The starting design is an antibody Fv that sits across helices, strands and loops of a bacterial NIPSNAP domain-containing protein. Its heavy chain (HC) makes contact mainly through CDR-H2 and CDR-H3, while its light chain (LC) sets CDR-L1 against the helices and CDR-L3 along a strand.

Target sequence: MGLAASSFSLNARAQDERQYTEGPVTLVQEIAIEYGHFEEYIDWLNSTWKPTMEATKKAGIIIDYKVFSSTPPSPDHPDVILWITYKNMAALDKGVEEEAVAKKVIGSTEFQNKKRVERSEYRKVLRREYIRELILK

Starting design: VH: EVQLVQSGAEVKKPGESLKISCKGSGYTFTKYSIGWVRQMPGKGLEWMGDISINRGRTYYSEKFKVQVTISADKSISTAYLQWSSLKASDTAMYYCARGGRPYGDYFAYWGQGTLVTVSS VL: DIVMTQTPLSLSVTPGQPASISCRSSQSLNFITGDSSLHWYLQKPGQSPQLLIYEVSNRFEGVPDRFSGSGSGTDFTLKISRVEAEDVGVYYCMQTAVTPYTFGQGTKVEIK

In silico complex, binder last:
């Protein structure tokens, strides 16, 4: 009986490197936009969100960002999906640095809250989750 | 003055349907969302969902999405929360609330509440 | 879902003394652009909830200036500089950063 060979085979597999490595972490935000306000939201992304992402990337806090449109037939689904990619999970703890970058690009916390209020008049965040890339061998 | 007036208390049996109402006044009804919040006896507050009156778009907590329907009738400035088949676990106080802003995400104005009692 | 955790769950305060209530979220409420979607409500005995503070630190109209809010990220605080008898009730924080909107479990404030 090959019991010893079977046991050795299982032990060899348990000692091998994992079948993947961990890649970057992406914050995914799914946005519902009220009818007739899509262009307003895009204007804000261009004028405020993108410059903030560029500055945050230059500061080394994030490594990438992306914006996607989604065309679902149902109001339960997002209209826009935002990706913000961090090097690793530790980068998510840089809140103070992120706030400092936002202040330089956008302005004071009071001004930022005012702009958030304006967006809340036409959009709702449906989902916010972190996903981590698994790099297969 | 912004006012939200809810329909009166209900005593029901399991399996019965129910539609409770929330009538808004003192503002342009179609410019604001109406949300619904549940408070079970002795418990905290739970967001159930809201409706954007202007577009009729509804947003539900997944917990409640199958269990209730949120709707509105613009012509009489009234929002609704309804069950097709009540359960004893639906016994609670139900509040409607309006945002401080259009499509608003915080509840600045609240109805008086509708107590729903479902007993077998 | 974002879980909101309040501490303490119960607070007994001598009239005229300060009180402080903490609210902690299971994930940051601040997005990169500094959004703040944390609000505070008071539910007095037998009444509907009433808005006290919206967007972390803004007092709603008619709310006395003895109430103040602060915080960012995952940690938020409501302070009452001098508790009065009319402040008795259950205090709730609520996040509106992401659906479903979620409340803290409540902090009951009593006069001793």
């Amino acid at each position: 009986m090959g019991l010893a060979a079977s046991s050795f085979s299982l032990n060899a597999r348990a000692q091998d490197e994992r079948q993947y490595t961990e890649g970057p972490v992406t914050l995914v935000q799914e946005i519902a936009i009220e009818y007739g306000h899509f262009e307003e939201y895009i204007d804000w992304l261009n004028s405020t969100w993108k410059p903030t992402m560029e500055a945050t990337k230059k500061a080394g806090i994030i490594i990438d960002y992306k914006v996607f449109s989604s065309t679902p037939p149902s109001p339960d689904h997002p209209d826009v999906i935002l990706w913000i990619t961090y090097k690793n999970m530790a980068a998510l703890d840089k809140g103070v640095e992120e706030e400092a970058v936002a202040k330089k690009v956008i302005g004071s916390t009071e001004f930022q809250n005012k702009k958030r209020v304006e967006r809340s008049e036409y959009r709702k965040v449906l989902r916010r989750e972190y996903i981590r890339e698994l790099i297969l061998k | 003055e912004v006012q939200l007036v809810q329909s009166g208390a209900e005593v029901k049996k399991p399996g019965e349907s129910l539609k409770i109402s929330c009538k808004g006044s003192g503002y342009t009804f179609t410019k604001y969302s109406i949300g619904w919040v549940r408070q079970m006896p002795g418990k905290g507050l739970e967001w159930m969902g809201d409706i954007s009156i202007n577009r009729g778009r509804t947003y539900y907590s997944e917990k409640f999405k199958v269990q209730v329907t949120i709707s509105a009738d613009k012509s009489i400035s009234t929002a609704y929360l309804q069950w097709s088949s009540l359960k004893a676990s639906d016994t609670a106080m139900y509040y409607c609330a309006r945002g401080g802003r259009p499509y608003g995400d915080y509840f600045a104005y609240w109805g008086q509440g509708t107590l729903v009692t479902v007993s077998s | 879902d974002i879980v909101m955790t309040q501490t303490p769950l119960s607070l007994s305060v001598t009239p005229g003394q300060p009180a402080s209530i903490s609210c902690r979220s299971s994930q940051s409420l601040n997005f990169i652009t500094g959004d703040s979607s944390l609000h505070w409500y008071l539910q007095k005995p037998g009444q509907s909830p009433q808005l006290l503070i919206y967007e972390v630190s803004n007092r709603f109209e008619g709310v006395p200036d003895r109430f103040s809010g602060s915080g960012s990220g995952t940690d938020f605080t409501l302070k009452i500089s001098r508790v009065e008898a009319e402040d008795v009730g259950v205090y709730y924080c609520m996040q509106t950063a992401v659906t479903p909107y979620t409340f803290g479990q409540g902090t009951k404030v009593e006069i001793k």

All structures and binding outcomes here are computational estimates, and none has been measured. Residues are numbered sequentially along each chain, without an antibody numbering scheme.

## Three neighbors in CDR-H3

What do HC Arg101Trp, Pro102Arg and Tyr103Ile do together? Arg101 rests on target Val117, Pro102 grazes target Glu121, and Tyr103 lies against target Glu34 and the stretch from Ser120 to Lys124.

The variant is predicted to bind worse than the start, which remains the running best. It has no reliable pose, so contacts cannot explain the loss.

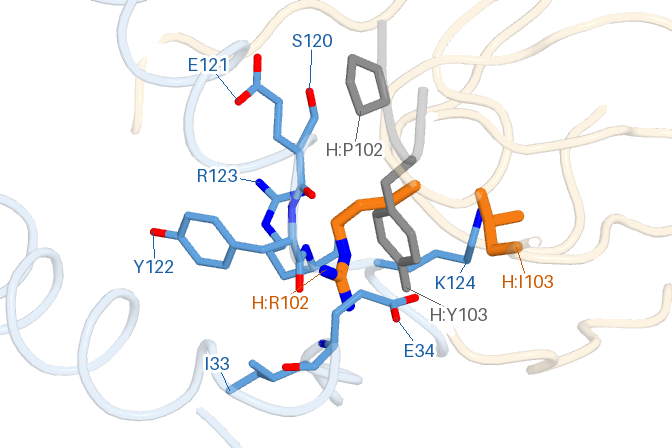
HC Tyr103Ile and Pro102Arg are overlaid on the earlier pose near target Glu34 and Glu121, with old side chains gray, new ones orange and target residues blue. In every panel, a dashed line is a polar contact in that particular model; the text follows the consensus of the predictions, so the two can differ.

## Threonine at HC 103

What if HC Tyr103Thr alone removes the ring lying between target Glu34 and Lys124?

The mutation is predicted to be tolerated, and the running best stays. Threonine touches target Tyr122 and hydrogen-bonds to the Ser120 backbone, which may offset the lost packing.

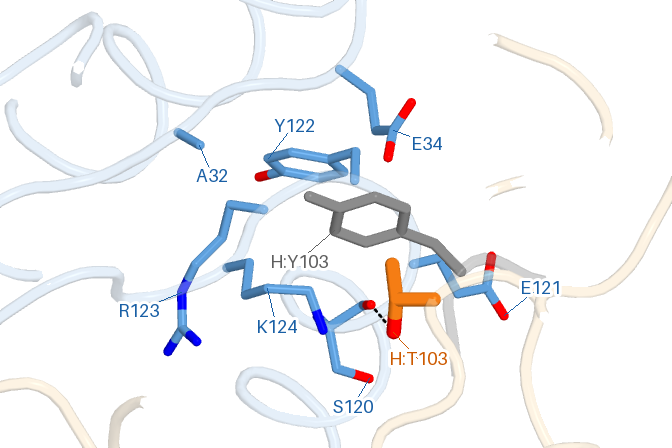
HC Tyr103Thr is shown with target Glu34, Ser120 and Tyr122.

## An acid in CDR-L1

LC Asp35 leans on target Arg116 and forms a salt bridge with Arg123. How does LC Asp35Tyr fare?

The calculation disfavors it. No dependable pose emerges, but a bulky, neutral ring plausibly suits these arginines less than a small acid does.

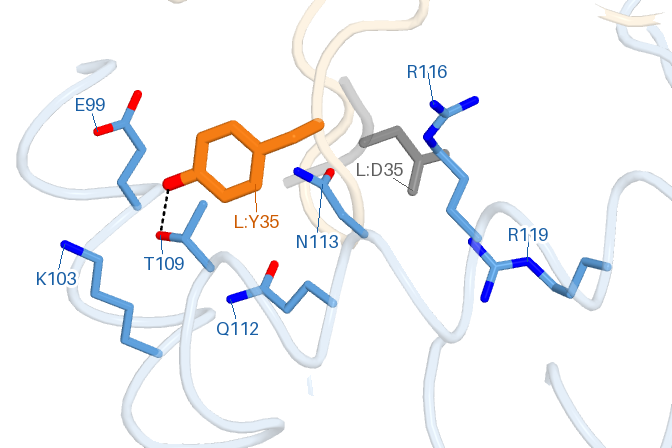
LC Asp35Tyr is shown with target Asn113, Arg116 and Arg119.

## A proline and a hydroxyl

HC Pro102 brushes target Glu121, and LC Tyr101 hydrogen-bonds to target Lys124. What follows from HC Pro102Lys with LC Tyr101Phe?

The pair is predicted to be damaging, and its pose is uncertain. Losing either proline's rigidity or tyrosine's hydroxyl could be responsible.

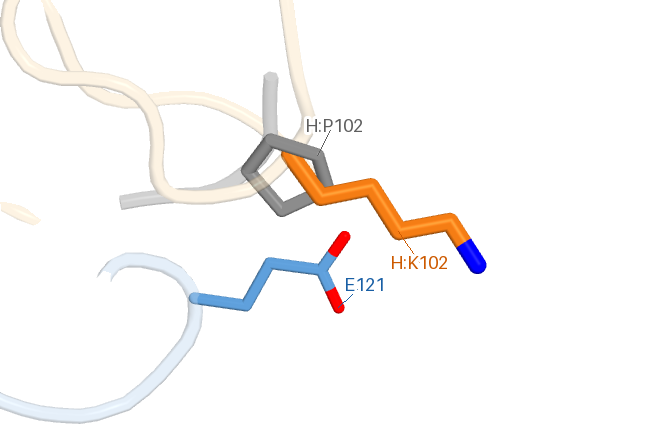
HC Pro102Lys is overlaid on the earlier pose beside target Glu121.

## Charges on both chains

How do HC Tyr103Arg, HC Asp105Tyr and LC Glu55Ile combine? Tyr103 covers target Ser120 through Lys124, Asp105 skims target Arg116, and Glu55 forms a salt bridge with that arginine.

This variant is predicted to bind far worse and cannot be placed with confidence. Removing two acids and adding a base probably clashes with the target's nearby positive charges.

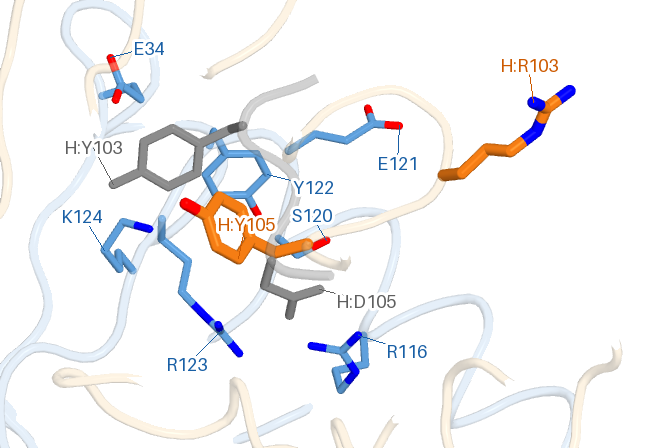
HC Tyr103Arg and Asp105Tyr are overlaid on the earlier pose near target Arg116, Glu121 and Lys124.

## Leucine at LC 31

LC Phe31 lies against target Gln29 and Arg128. Does LC Phe31Leu make a difference?

Predicted binding is about the same, so the start is still the running best. Leucine keeps target Arg128 and trades Gln29 for Leu27, suggesting that the ring is dispensable.

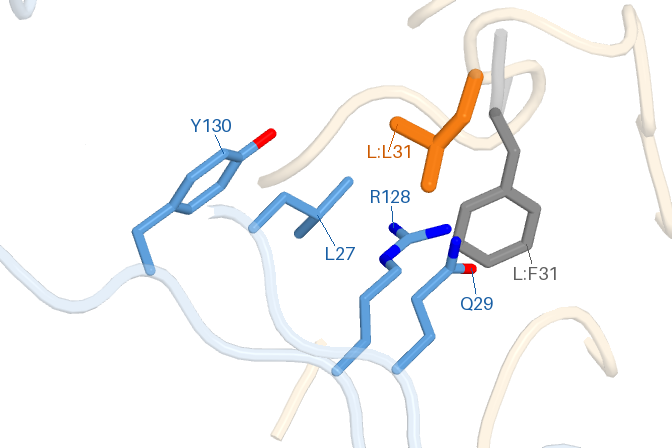
LC Phe31Leu is shown with target Leu27, Gln29 and Arg128.

## Three smaller side chains

What about HC Arg101Gly, HC Tyr103Phe and LC Phe31Thr? On the target, the arginine meets Val117, the tyrosine meets Glu34 and Ser120 through Lys124, and the phenylalanine meets Gln29 and Arg128.

The calculation favors this variant, which becomes the running best. HC Phe103 reaches target Ala32 and Ile33, while HC Gly101 and LC Thr31 make only glancing contact. HC Pro102 now meets target Glu34. Glycine may let CDR-H3 settle differently, though no single mutation can be credited.

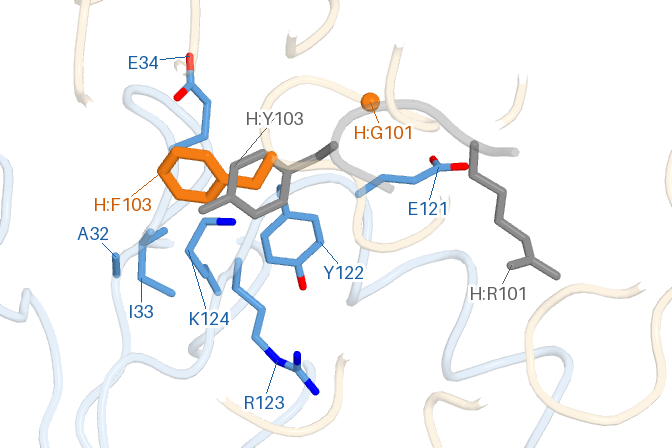
HC Tyr103Phe and Arg101Gly are shown with target Ala32, Ile33, Glu34 and Glu121.

## Two light-chain loops

LC Asn30 hydrogen-bonds to target Glu99, while LC Thr99 touches target Lys124 and bonds to the backbones of Val125 and Leu126. What do LC Asn30Ser and Thr99Val bring?

They are predicted to be advantageous, and both carry forward. Val99 keeps the backbone bond to target Val125 and nestles against Leu126, while Ser30 hardly engages. A nonpolar side chain may suit that leucine, but the two effects are not separated.

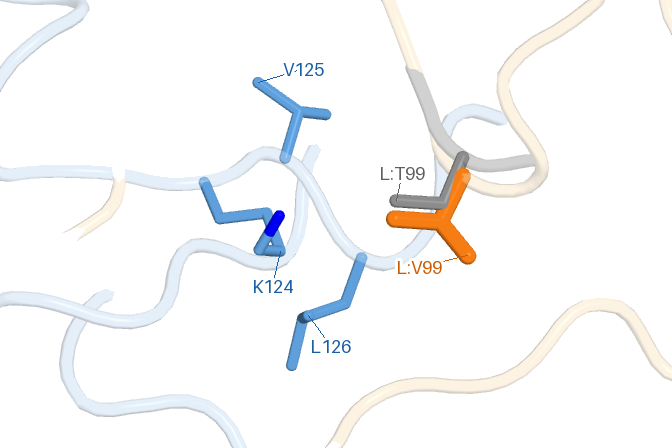
LC Thr99Val is shown with target Lys124, Val125 and Leu126.

## The ring at HC 103

HC Phe103 now contacts target Ala32 through Glu34 and Tyr122 through Lys124, with a backbone hydrogen bond to Glu121. What does HC Phe103Tyr change?

Tyrosine is predicted to bind better and joins the running best. Its contacts match phenylalanine's, so they do not explain the gain. A new hydrogen bond from HC Asn54 to target Glu34 may contribute.

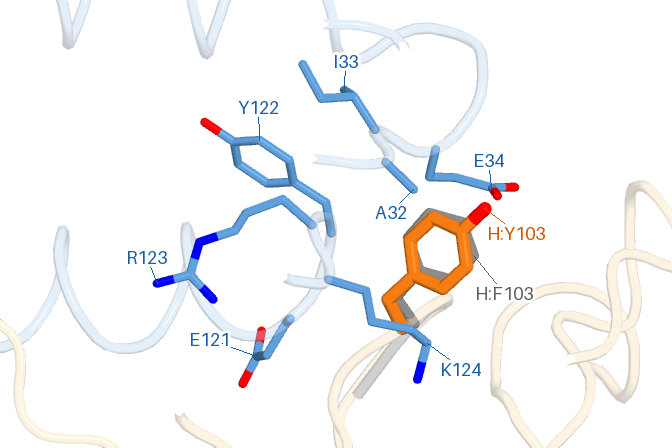
HC Phe103Tyr is shown with target Ala32, Glu34, Tyr122 and Lys124.

## Two positions in CDR-H2

HC Arg55 rests on target Tyr35, and HC Tyr59 on target Lys124 and Leu126. How do HC Arg55Ser and Tyr59Glu compare?

The pair is favored by the calculation and is kept. Glu59 retains both contacts and adds a salt bridge to target Lys124, which loses its hydrogen bond to LC Tyr101. Ser55 makes little contact. The new charge pair is a plausible cause, although it is never tested alone.

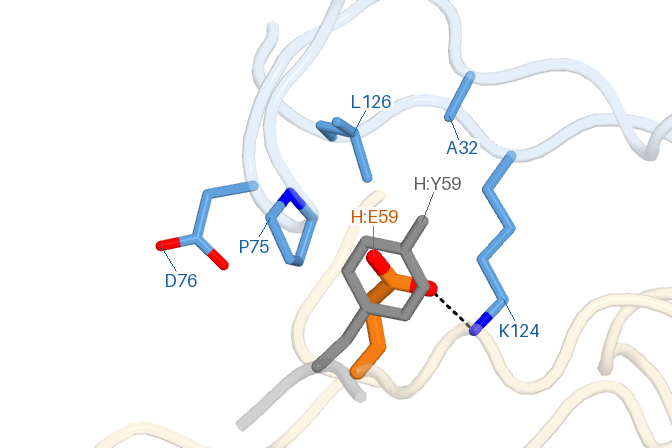
HC Tyr59Glu is shown with target Lys124 and Leu126.

## Larger rings beside the helices

LC Thr33 sits among target Trp44, Trp49, Thr52 and Ile106, with its backbone bonded to Arg116. LC Tyr54 touches target Val117. What happens with LC Thr33Tyr and Tyr54Trp?

This variant is predicted to bind worse and is set aside. Both rings keep the same packing partners, but the bond to target Arg116 disappears, as does the HC Glu59 salt bridge. The added bulk may shift the binder.

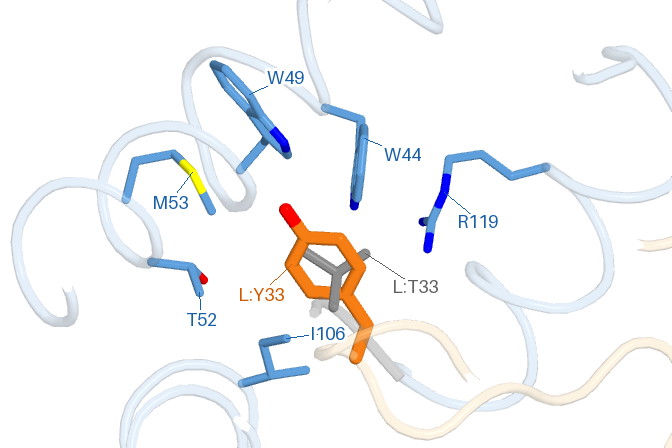
LC Thr33Tyr is shown with target Trp44, Trp49, Thr52 and Ile106.

## The flanks of CDR-H3

HC Gly101 grazes target Glu121, and HC Asp105 presses against it despite their like charges. Where do HC Gly101Arg and Asp105Asn lead?

The calculation strongly disfavors them. Arg101 reaches target Val117 and Glu121, while Asn105 only brushes Ser120. HC Tyr106 loses its hydrogen bond and packing with target Glu121, and the HC Glu59 salt bridge breaks. Arginine may crowd Tyr106 out, though the lost acid could also matter.

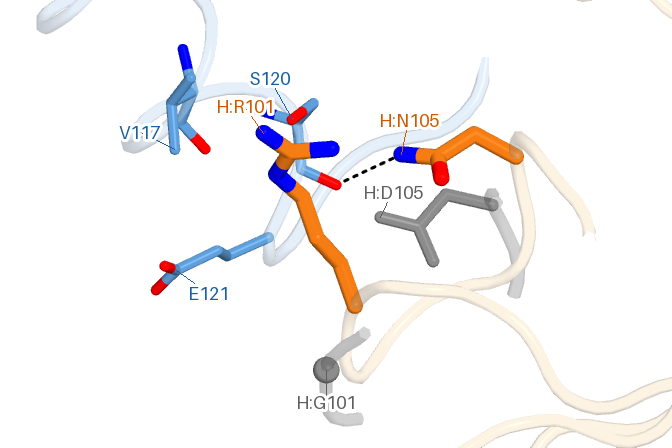
HC Asp105Asn and Gly101Arg are shown with target Val117, Ser120 and Glu121.

## Arginine, histidine and tryptophan

What is the effect of HC Tyr103Arg, HC Asp105His and LC Leu29Trp? Tyr103 spans target Ala32 through Glu34 and Glu121 through Lys124, Asp105 meets target Glu121, and Leu29 skims target Arg128.

The combination is predicted to be severely damaging. Arg103 contacts only target Glu121 and Tyr122, His105 bonds to the target backbone at Ser120 and Arg123, and Trp29 stays peripheral. LC Thr33 also loses target Thr52 and Ile106. As before, a more positive CDR-H3 may fit poorly here.

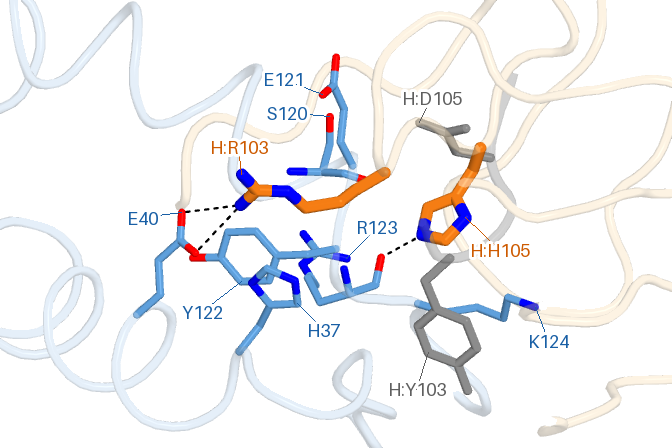
HC Tyr103Arg and Asp105His are shown near target Ser120 through Lys124, with the old binder overlaid on the new pose.

## Two positions in CDR-L1

LC Ser30 lightly touches target Arg128, and LC Ile32 lies against target Thr52, Met53, Thr56 and Glu98. How do LC Ser30Asn and Ile32Phe perform?

They are disfavored by the calculation. Phe32 adds contacts with target Trp49 and Ile84, and Asn30 just reaches Glu99. However, LC Thr33 loses target Trp49 and Thr52, and the HC Glu59 salt bridge goes. The ring may gain its contacts at its neighbor's expense.

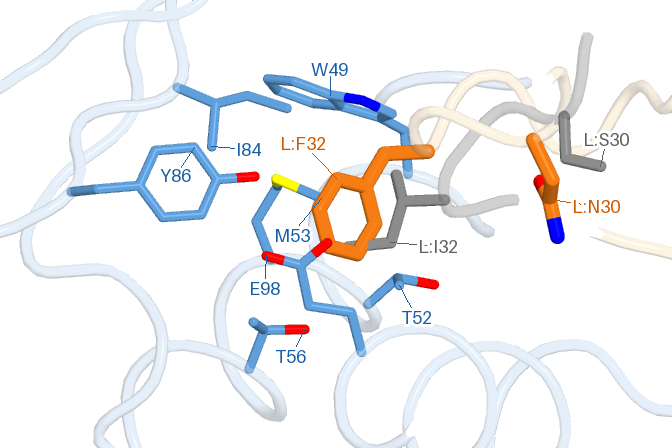
LC Ile32Phe and Ser30Asn are shown with target Trp49, Thr52, Met53 and Ile84.

## What this target wants

The best design overall carries HC Arg55Ser, Tyr59Glu and Arg101Gly with LC Asn30Ser, Phe31Thr and Thr99Val. It is predicted to bind far better than the start, with a confidently modelled interface.

Final design: VH: EVQLVQSGAEVKKPGESLKISCKGSGYTFTKYSIGWVRQMPGKGLEWMGDISINSGRTEYSEKFKVQVTISADKSISTAYLQWSSLKASDTAMYYCARGGGPYGDYFAYWGQGTLVTVSS VL: DIVMTQTPLSLSVTPGQPASISCRSSQSLSTITGDSSLHWYLQKPGQSPQLLIYEVSNRFEGVPDRFSGSGSGTDFTLKISRVEAEDVGVYYCMQTAVVPYTFGQGTKVEIK

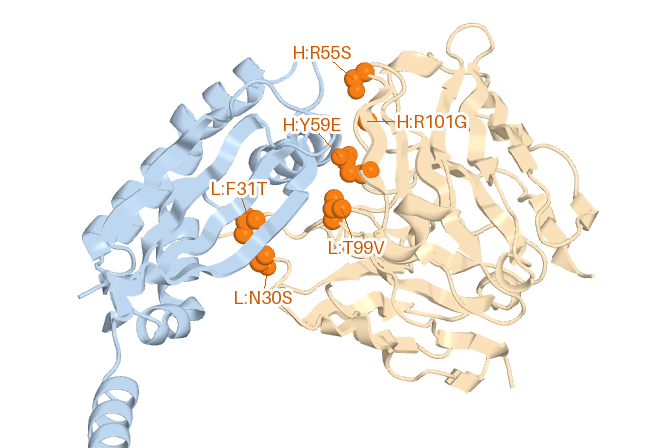
The final complex is shown with the target pale blue, the binder pale orange and side chains that differ from the start as orange spheres.

The predictions favor acids facing the target's basic residues: HC Asp50 and Glu59 at target Lys124, and LC Asp35 at target Arg119 and Arg123. HC Arg57 supplies the reverse pairing with target Asp79. In CDR-H3, they favor tyrosine over phenylalanine at HC 103, although threonine is tolerated in the starting design. That tyrosine is flanked by Gly101, Pro102 and Asp105, with HC Tyr106 reaching target Glu121.

On the light chain, the preferred variants use modest side chains: Ile32 and Thr33 against the target's helices, and Val98 and Val99 along its strand. The predictions argue against larger rings at LC 32, 33 and 35, and against adding positive charge to CDR-H3. Of those warnings, only the one at LC 35 rests on a mutation tested alone.